Mutating a minibinder against a Paenibacillus Knr4/Smi1-like protein

The starting design is a 77-residue helical minibinder that rests its second and third helices on a Knr4/Smi1-like domain-containing protein from Paenibacillus. All structures and binding effects here are computed, not measured.

Target: MWRIDHENKYKPLDLNIVGEVETTLGYKLPKSYIELLGIQNGGELQKNVIHCEKKTGTKSVCTGRFYPLEKVAINFQEHINIIEEQLAFSDHNRDIYQSYKMILPISVENHGYVCLDYRNSLTDPSVVYFYDEDLVDYYIASSFDDFLKKLFSLDLM

Starting binder: SKLKFEDFNPAQQEMVLEAREILDEHKDEAKVSPEIFLKNLKEAFLDLFAKYAGKLTNEDFDDFTEFQRREVREVLQ

Predicted starting complex, target first:
């Protein structure tokens, strides 16, 4: 499932911190997401491409590098700070991003993030792709289990 | 691996022909920087994959990618 990261210095997943991370976030993490991090606590997937959707059409995106669990809450706060700075600077449409504190990034590549979307449930998130240059999100999957089933490969080397 | 153009369904074949046009457009970049070539090619192929979403299965895309590795290596040599 994971690309083996021989130089990856992420600590093995400490199951004791899952509850602490959930308490800090105010959200429940999907079981399949925790199980995936239990195999390797962060890095890149072998199948790392997925389709995402908006009313205007379909986009193909790379899932990037998943954060180790112990970095998720800290990275989320930094992500929020960056969005709030952009909104203050660009005079951007707030209706589009009033819920950004409910969209939890779990991976990144350049300006794109795979996120757990808690806008409809604090316990059973869907999965979206967030692109920070346009401050928009695209639907990926109804659950993290469904997200994993939709992955495919673009490894040209 | 024994994937050939003739083994693909018509939609995959159309996708391969489009991919060859993309490779040709970017081949001079490969002479300057393989890294830049691969980055630009990946971006173009993501757009190509989106065009064929709903027309091909994930297995069809995985087979396409396996085939494309050979053509990409030929450009890089």
């Amino acid at each position: 499932m994971w690309r083996i990261d021989h130089e990856n210095k992420y600590k093995p997943l400490d199951l004791n911190i899952v509850g602490e991370v959930e308490t800090t976030l105010g959200y429940k993490l999907p079981k399949s997401y925790i199980e995936l991090l239990g195999i390797q606590n962060g890095g890149e997937l072998q199948k790392n491409v997925i389709h995402c959707e908006k009313k205007t059409g379909t986009k193909s995106v790379c899932t990037g590098r998943f954060y180790p669990l112990e970095k998720v809450a800290i990275n989320f706060q930094e992500h929020i700070n960056i969005i709030e700075e952009q909104l203050a600077f660009s005079d951007h449409n707030r209706d589009i991003y009033q819920s950004y504190k409910m969209i939890l990034p779990i991976s990144v590549e350049n300006h794109g993030y795979v996120c757990l979307d808690y806008r409809n449930s604090l316990t059973d998130p869907s999965v979206v792709y967030f692109y920070d240059e346009d401050l928009v999100d695209y639907y990926i999957a109804s659950s993290f289990d469904d997200f994993l089933k939709k992955l495919f490969s673009l490894d040209l080397m | 691996s024994k994937l050939k153009f003739e083994d693909f369904n018509p939609a995959q074949q159309e996708m391969v022909l489009e991919a060859r046009e993309i490779l040709d457009e970017h081949k001079d970049e490969a002479k300057v920087s393989p890294e830049i070539f691969l980055k630009n090619l990946k971006e173009a192929f993501l757009d190509l994959f989106a065009k064929y979403a709903g027309k091909l299965t994930n297995e069809d895309f995985d087979d396409f990618t396996e085939f494309q590795r050979r053509e990409v290596r030929e450009v890089l040599q």

Both helices grip the target's C-terminal tail, Phe152 to Met157. Helix 2 and the loop after it also lie against target strands carrying His51 and Thr58 to Cys62. Each design mutates the baseline, meaning the best binder so far, which at first is the starting design.

1. Thr65Ser and Arg69Lys sit in helix 3, where Thr65 contacts target Ser153 to Asp155, and Arg69 touches Leu156 and hydrogen-bonds to the Asp155 backbone. Under this pair, the predicted interface becomes stronger, giving a new baseline. Ser65 keeps the bond to the target's Ser153 backbone, while Lys69 reaches Met157 and forms a salt bridge with Asp155. That charge pairing may help, but the two mutations aren't separated.

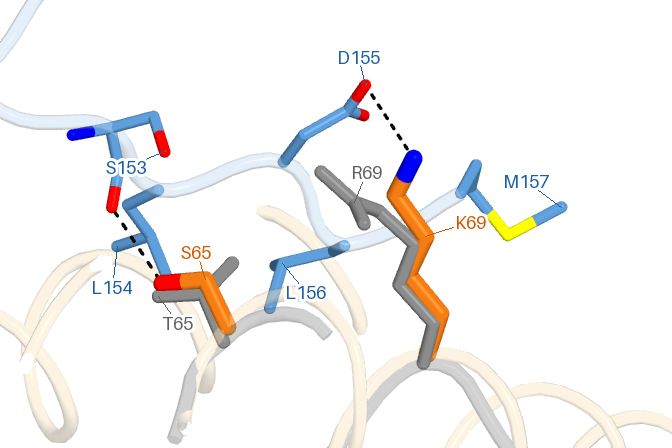
Arg69Lys and Thr65Ser beside target Ser153 to Met157, with old side chains gray, new ones orange and target residues blue. In every panel, a dashed line is a polar contact in that particular model; the text follows the consensus of the predictions, so the two can differ.

2. Ala53Ser changes a loop residue touching target His51 and Thr58, and Lys69Leu replaces the partner of target Asp155. Relative to the baseline, predicted binding deteriorates. Ser53 keeps only His51, and Leu69 touches only Leu156. Leucine cannot make a salt bridge, which is one plausible cost alongside the lost loop contact.

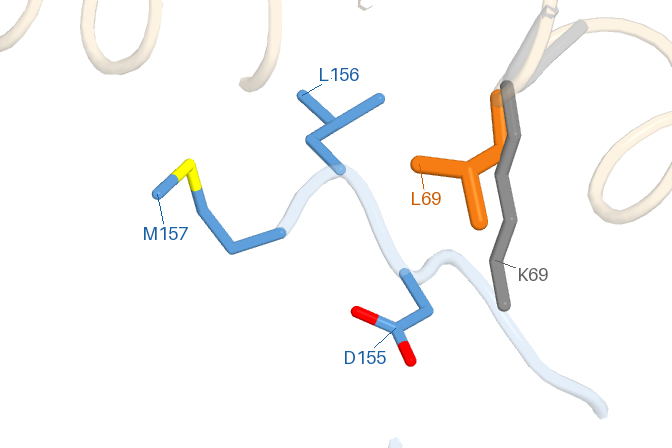
Lys69Leu with target Asp155, Leu156 and Met157.

3. Leu38Gln alters a helix 2 residue lying against target Leu156 and Met157. Here's what it does: it lowers predicted affinity. Gln38 retains only Met157, and binder Arg73 loses its hydrogen bond to that residue's backbone. A polar amide is probably a poor cover for these two greasy side chains.

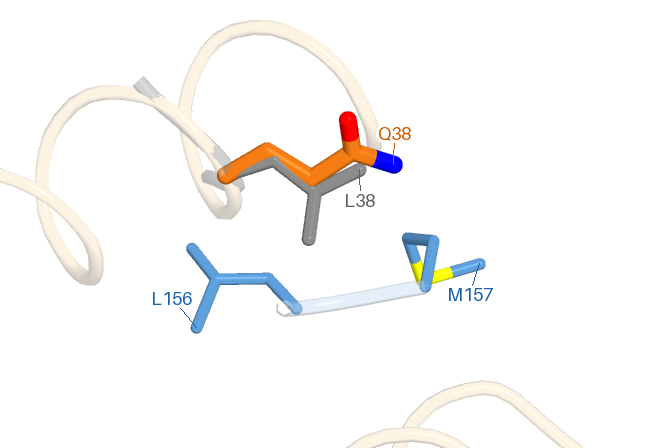
Leu38Gln with target Leu156 and Met157.

4. Phe49Val shrinks a helix 2 side chain touching target Phe152 and Leu154, while Asn58Pro replaces a helix 3 residue that touches Phe152 and bonds to the Lys150 backbone. This variant is a keeper, predicted to bind better, and becomes the baseline. Binder Val49 holds both hydrophobic contacts and adds a backbone hydrogen bond to target His51, and Pro58 rests on Lys150. Binder Lys42 trades target Cys62 and Glu109 for Leu154 and Leu156. Valine may let the helix settle closer, and proline may steady the start of helix 3, but neither is tested alone.

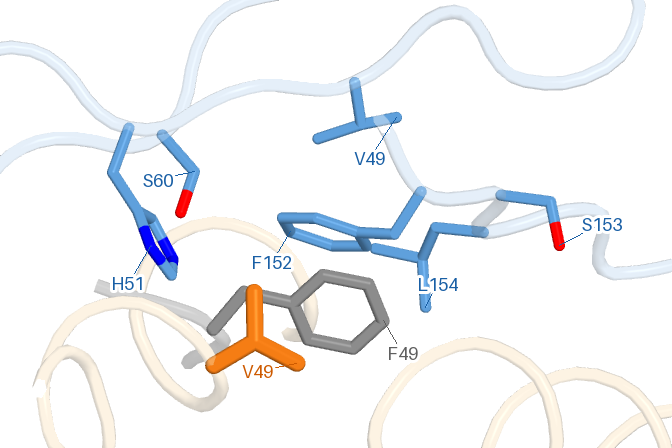
Phe49Val among target Val49, His51, Ser60 and Phe152 to Leu154.

5. Asp62Tyr and Lys69His both fall in helix 3. Asp62 pairs with target Lys47 and hydrogen-bonds to Ser153, while Lys69 lies along Asp155 to Met157. The predicted binding call is greatly weakened. Tyr62 only grazes Ser153, and His69 keeps just Met157. Losing the aspartate's polar network is a likely contributor.

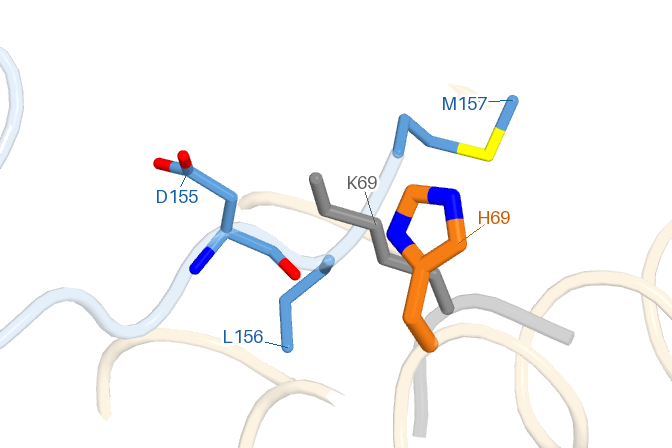
Lys69His with target Asp155, Leu156 and Met157.

6. Ala50Thr enlarges a helix 2 residue that touches target Lys59 and bonds through its backbone to Ser60. Under this mutation, the modelled interface becomes much weaker. Thr50 hydrogen-bonds to Ser60 and shifts toward target Thr58, while binder Leu46 loses target Val49. The branched side chain probably wedges the helix away from the strand, despite its hydrogen bonds.

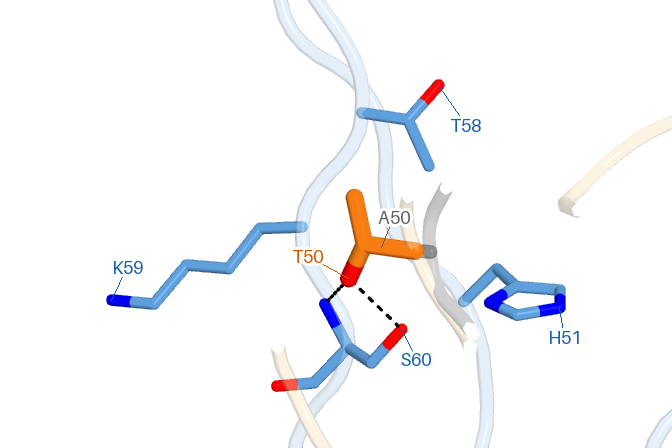
Ala50Thr with target His51, Thr58, Lys59 and Ser60.

7. Val49Asn swaps the binder valine that sits against target Phe152 and Leu154. Compared with the baseline, predicted binding deteriorates sharply. No reliable bound arrangement emerges, so there are no new contacts to read. Burying an amide against hydrophobic residues is presumably costly.

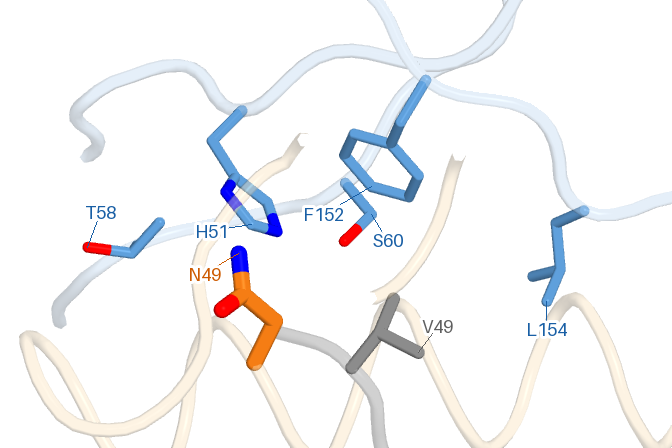
Val49Asn laid onto the earlier design's pose, near target His51, Phe152 and Leu154.

8. Val49Phe restores the original ring beside target Phe152 and Leu154, and Val72Leu enlarges a helix 3 contact with target Leu156. Together they cut predicted affinity steeply, and the binder's placement becomes uncertain. Crowding is possible, but the starting design accommodates Phe49, so Leu72 or the mutations adopted since may matter too.

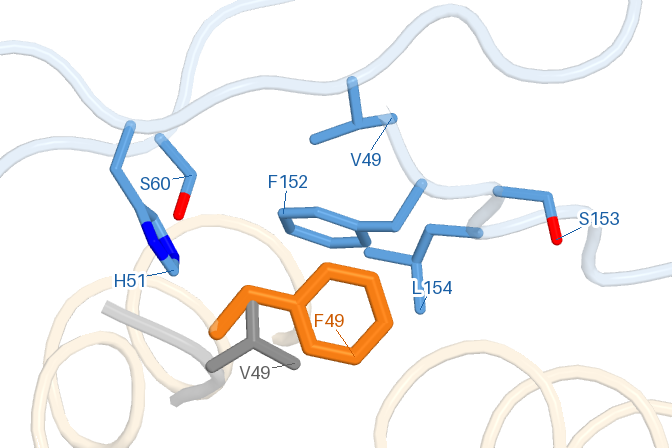
Val49Phe laid onto the earlier design's pose, near target Val49, His51, Phe152 and Leu154.

9. Leu46Gln changes a helix 2 residue nestled among target Val49, Ser60, Cys62 and Leu154. This variant is one to drop, predicted to bind far worse. It has no convincing docked position. Leucine spans the strands and the tail here, and glutamine probably cannot fill such a largely nonpolar pocket without a penalty.

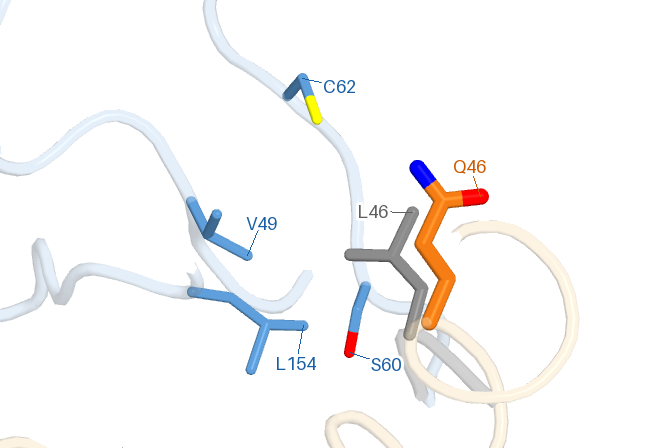
Leu46Gln laid onto the earlier design's pose, among target Val49, Ser60, Cys62 and Leu154.

10. Phe64Tyr and Arg73Ile alter helix 3 residues touching target Leu154 and Met157, respectively. The computed verdict is much weaker binding. Tyr64 makes no lasting target contact, Ile73 hardly reaches Met157, and binder Lys42 and Val49 both lose Leu154. The added hydroxyl may disturb the cluster around that leucine, though Ile73 could share the blame.

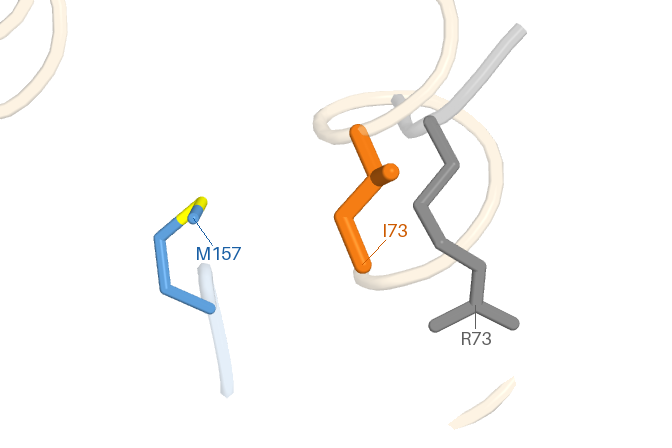
Arg73Ile with target Met157.

11. Gln68Met changes a helix 3 residue with no persistent target contact. With it, the predicted interface becomes stronger, and this design is the new baseline. Met68 doesn't engage the target either, so contacts don't explain the gain. Better packing within the binder is one guess.

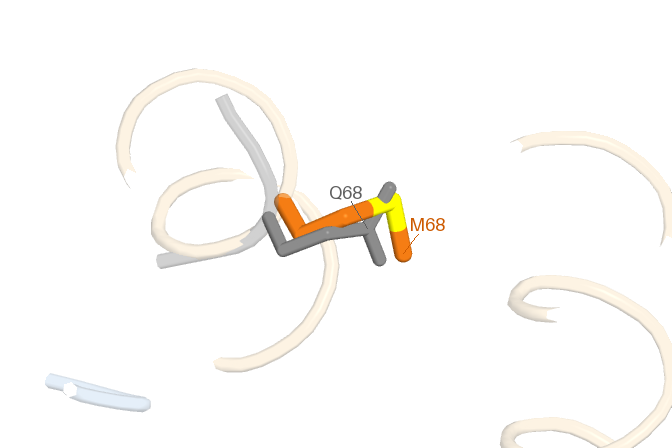
Gln68Met, with no target residue close enough to draw.

12. Leu38Arg replaces the contact with target Leu156 and Met157, and Asp62His replaces the partner of target Lys47 and Ser153. Against the baseline, predicted binding deteriorates severely. Arg38 lets go of the target, and His62 keeps one hydrogen bond to Ser153 but no salt bridge. Both losses echo earlier designs, and either could be responsible.

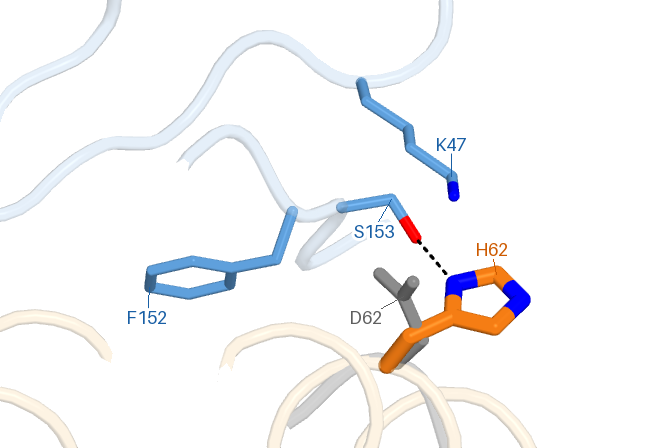
Asp62His with target Lys47, Phe152 and Ser153.

13. Val32Ile sits in helix 1, off the interface, and Ser65Thr reverts a residue now touching target Leu154 and the Asp155 backbone. The pair leaves predicted affinity about the same, so the baseline stays. Ile32 remains out of contact. Thr65 lies along target Ser153 to Asp155, while binder Leu38 and Lys42 lose Leu156, so gains and losses may cancel.

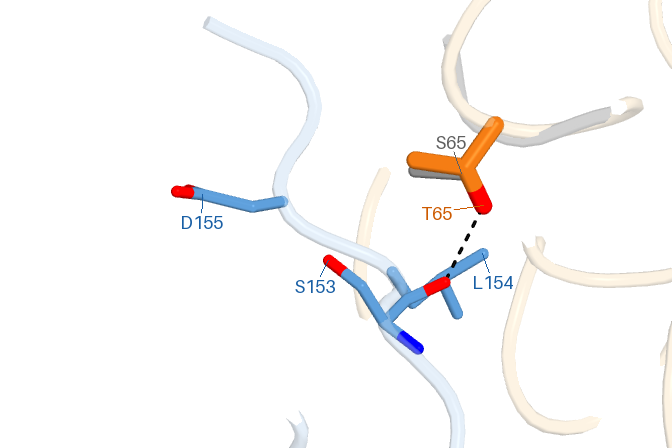
Ser65Thr with target Ser153, Leu154 and Asp155.

14. Lys42Glu reverses the charge of a residue holding target Leu154 and Leu156, and Pro58Lys replaces the contact with target Lys150. This variant is a drop, with far worse predicted binding. Glu42 merely brushes target Cys62, and Lys58 touches Lys149 while sitting close to Lys47. Both the lost grip on the tail and repulsion between lysines could contribute.

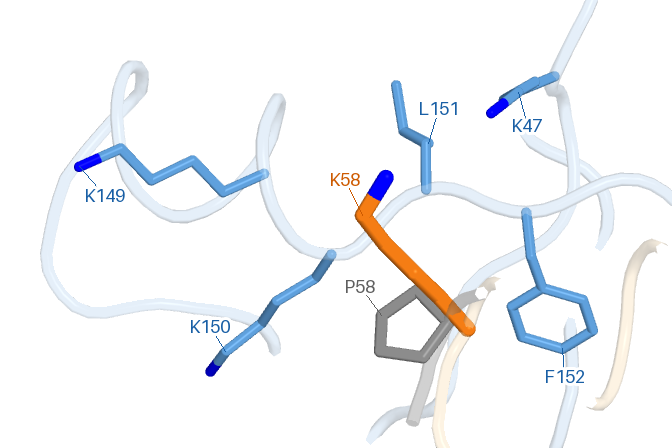
Pro58Lys near target Lys47, Lys149, Lys150 and Phe152.

15. Phe64Asp exchanges the helix 3 ring that leans on target Leu154. The call is drastically weakened predicted binding, with no trustworthy model of the complex. A carboxylate likely sits badly in this hydrophobic cluster and may also destabilize the binder's own fold.

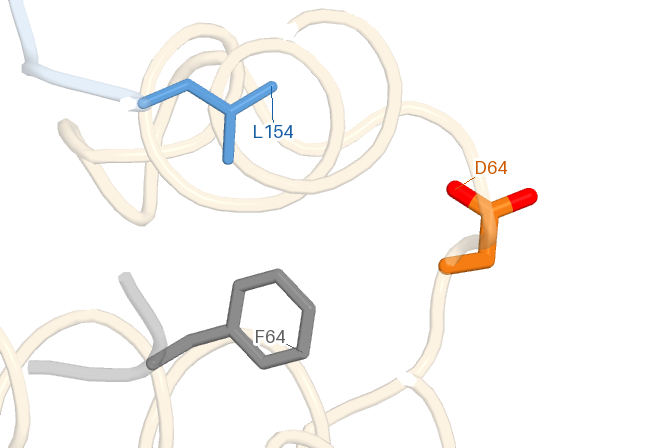
Phe64Asp laid onto the earlier design's pose, beside target Leu154.

16. Ala53Leu enlarges the loop residue against target His51 and Thr58, and Phe61Ile replaces a helix 3 ring touching target His51 and Phe152. Under these mutations, the predicted interface becomes weaker. Leu53 adds a contact with target Glu53, but Ile61 loses His51. The ring's reach may be worth more than the extra loop packing, or leucine may be too bulky.

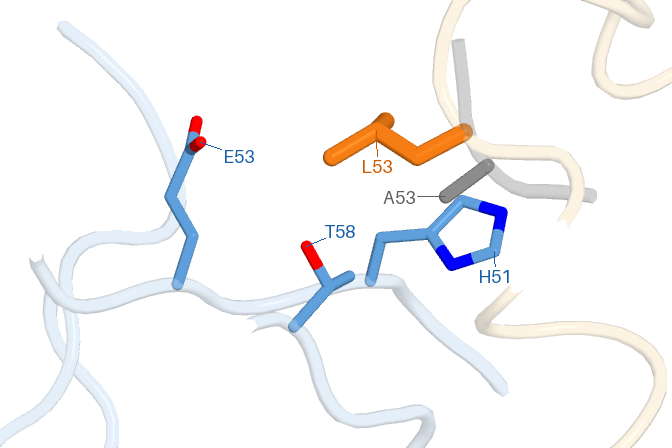
Ala53Leu with target His51, Glu53 and Thr58.

The best binder is design 11, carrying Phe49Val, Asn58Pro, Thr65Ser, Gln68Met and Arg69Lys. It is predicted to bind far better than the starting design, with a confidently modelled interface.

Final binder: SKLKFEDFNPAQQEMVLEAREILDEHKDEAKVSPEIFLKNLKEAFLDLVAKYAGKLTPEDFDDFSEFMKREVREVLQ

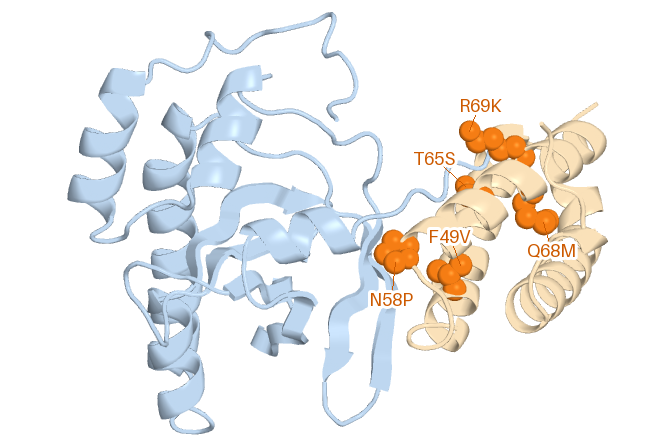
The final complex, with the target pale blue, the binder pale orange and side chains that differ from the start as orange spheres.

For this target, the predictions favor hydrophobic cover for the tail. Binder Leu46, Val49 and Phe64 surround target Leu154, and Leu38 covers Leu156 and Met157. Polar or charged replacements at each of these four positions lower predicted binding, even on their own. Binder position 50, against the target's strand, prefers alanine to threonine.

Evidence from paired mutations is less certain. It favors binder Asp62 facing target Lys47 and Ser153, Lys42 and Lys69 along the tail, Phe61 between His51 and Phe152, and proline at 58, while position 65 appears to accept serine or threonine. Met68 helps without touching the target. The things to avoid are polar groups in the hydrophobic cluster, extra bulk against the strands and, probably, positive charge near target Lys47.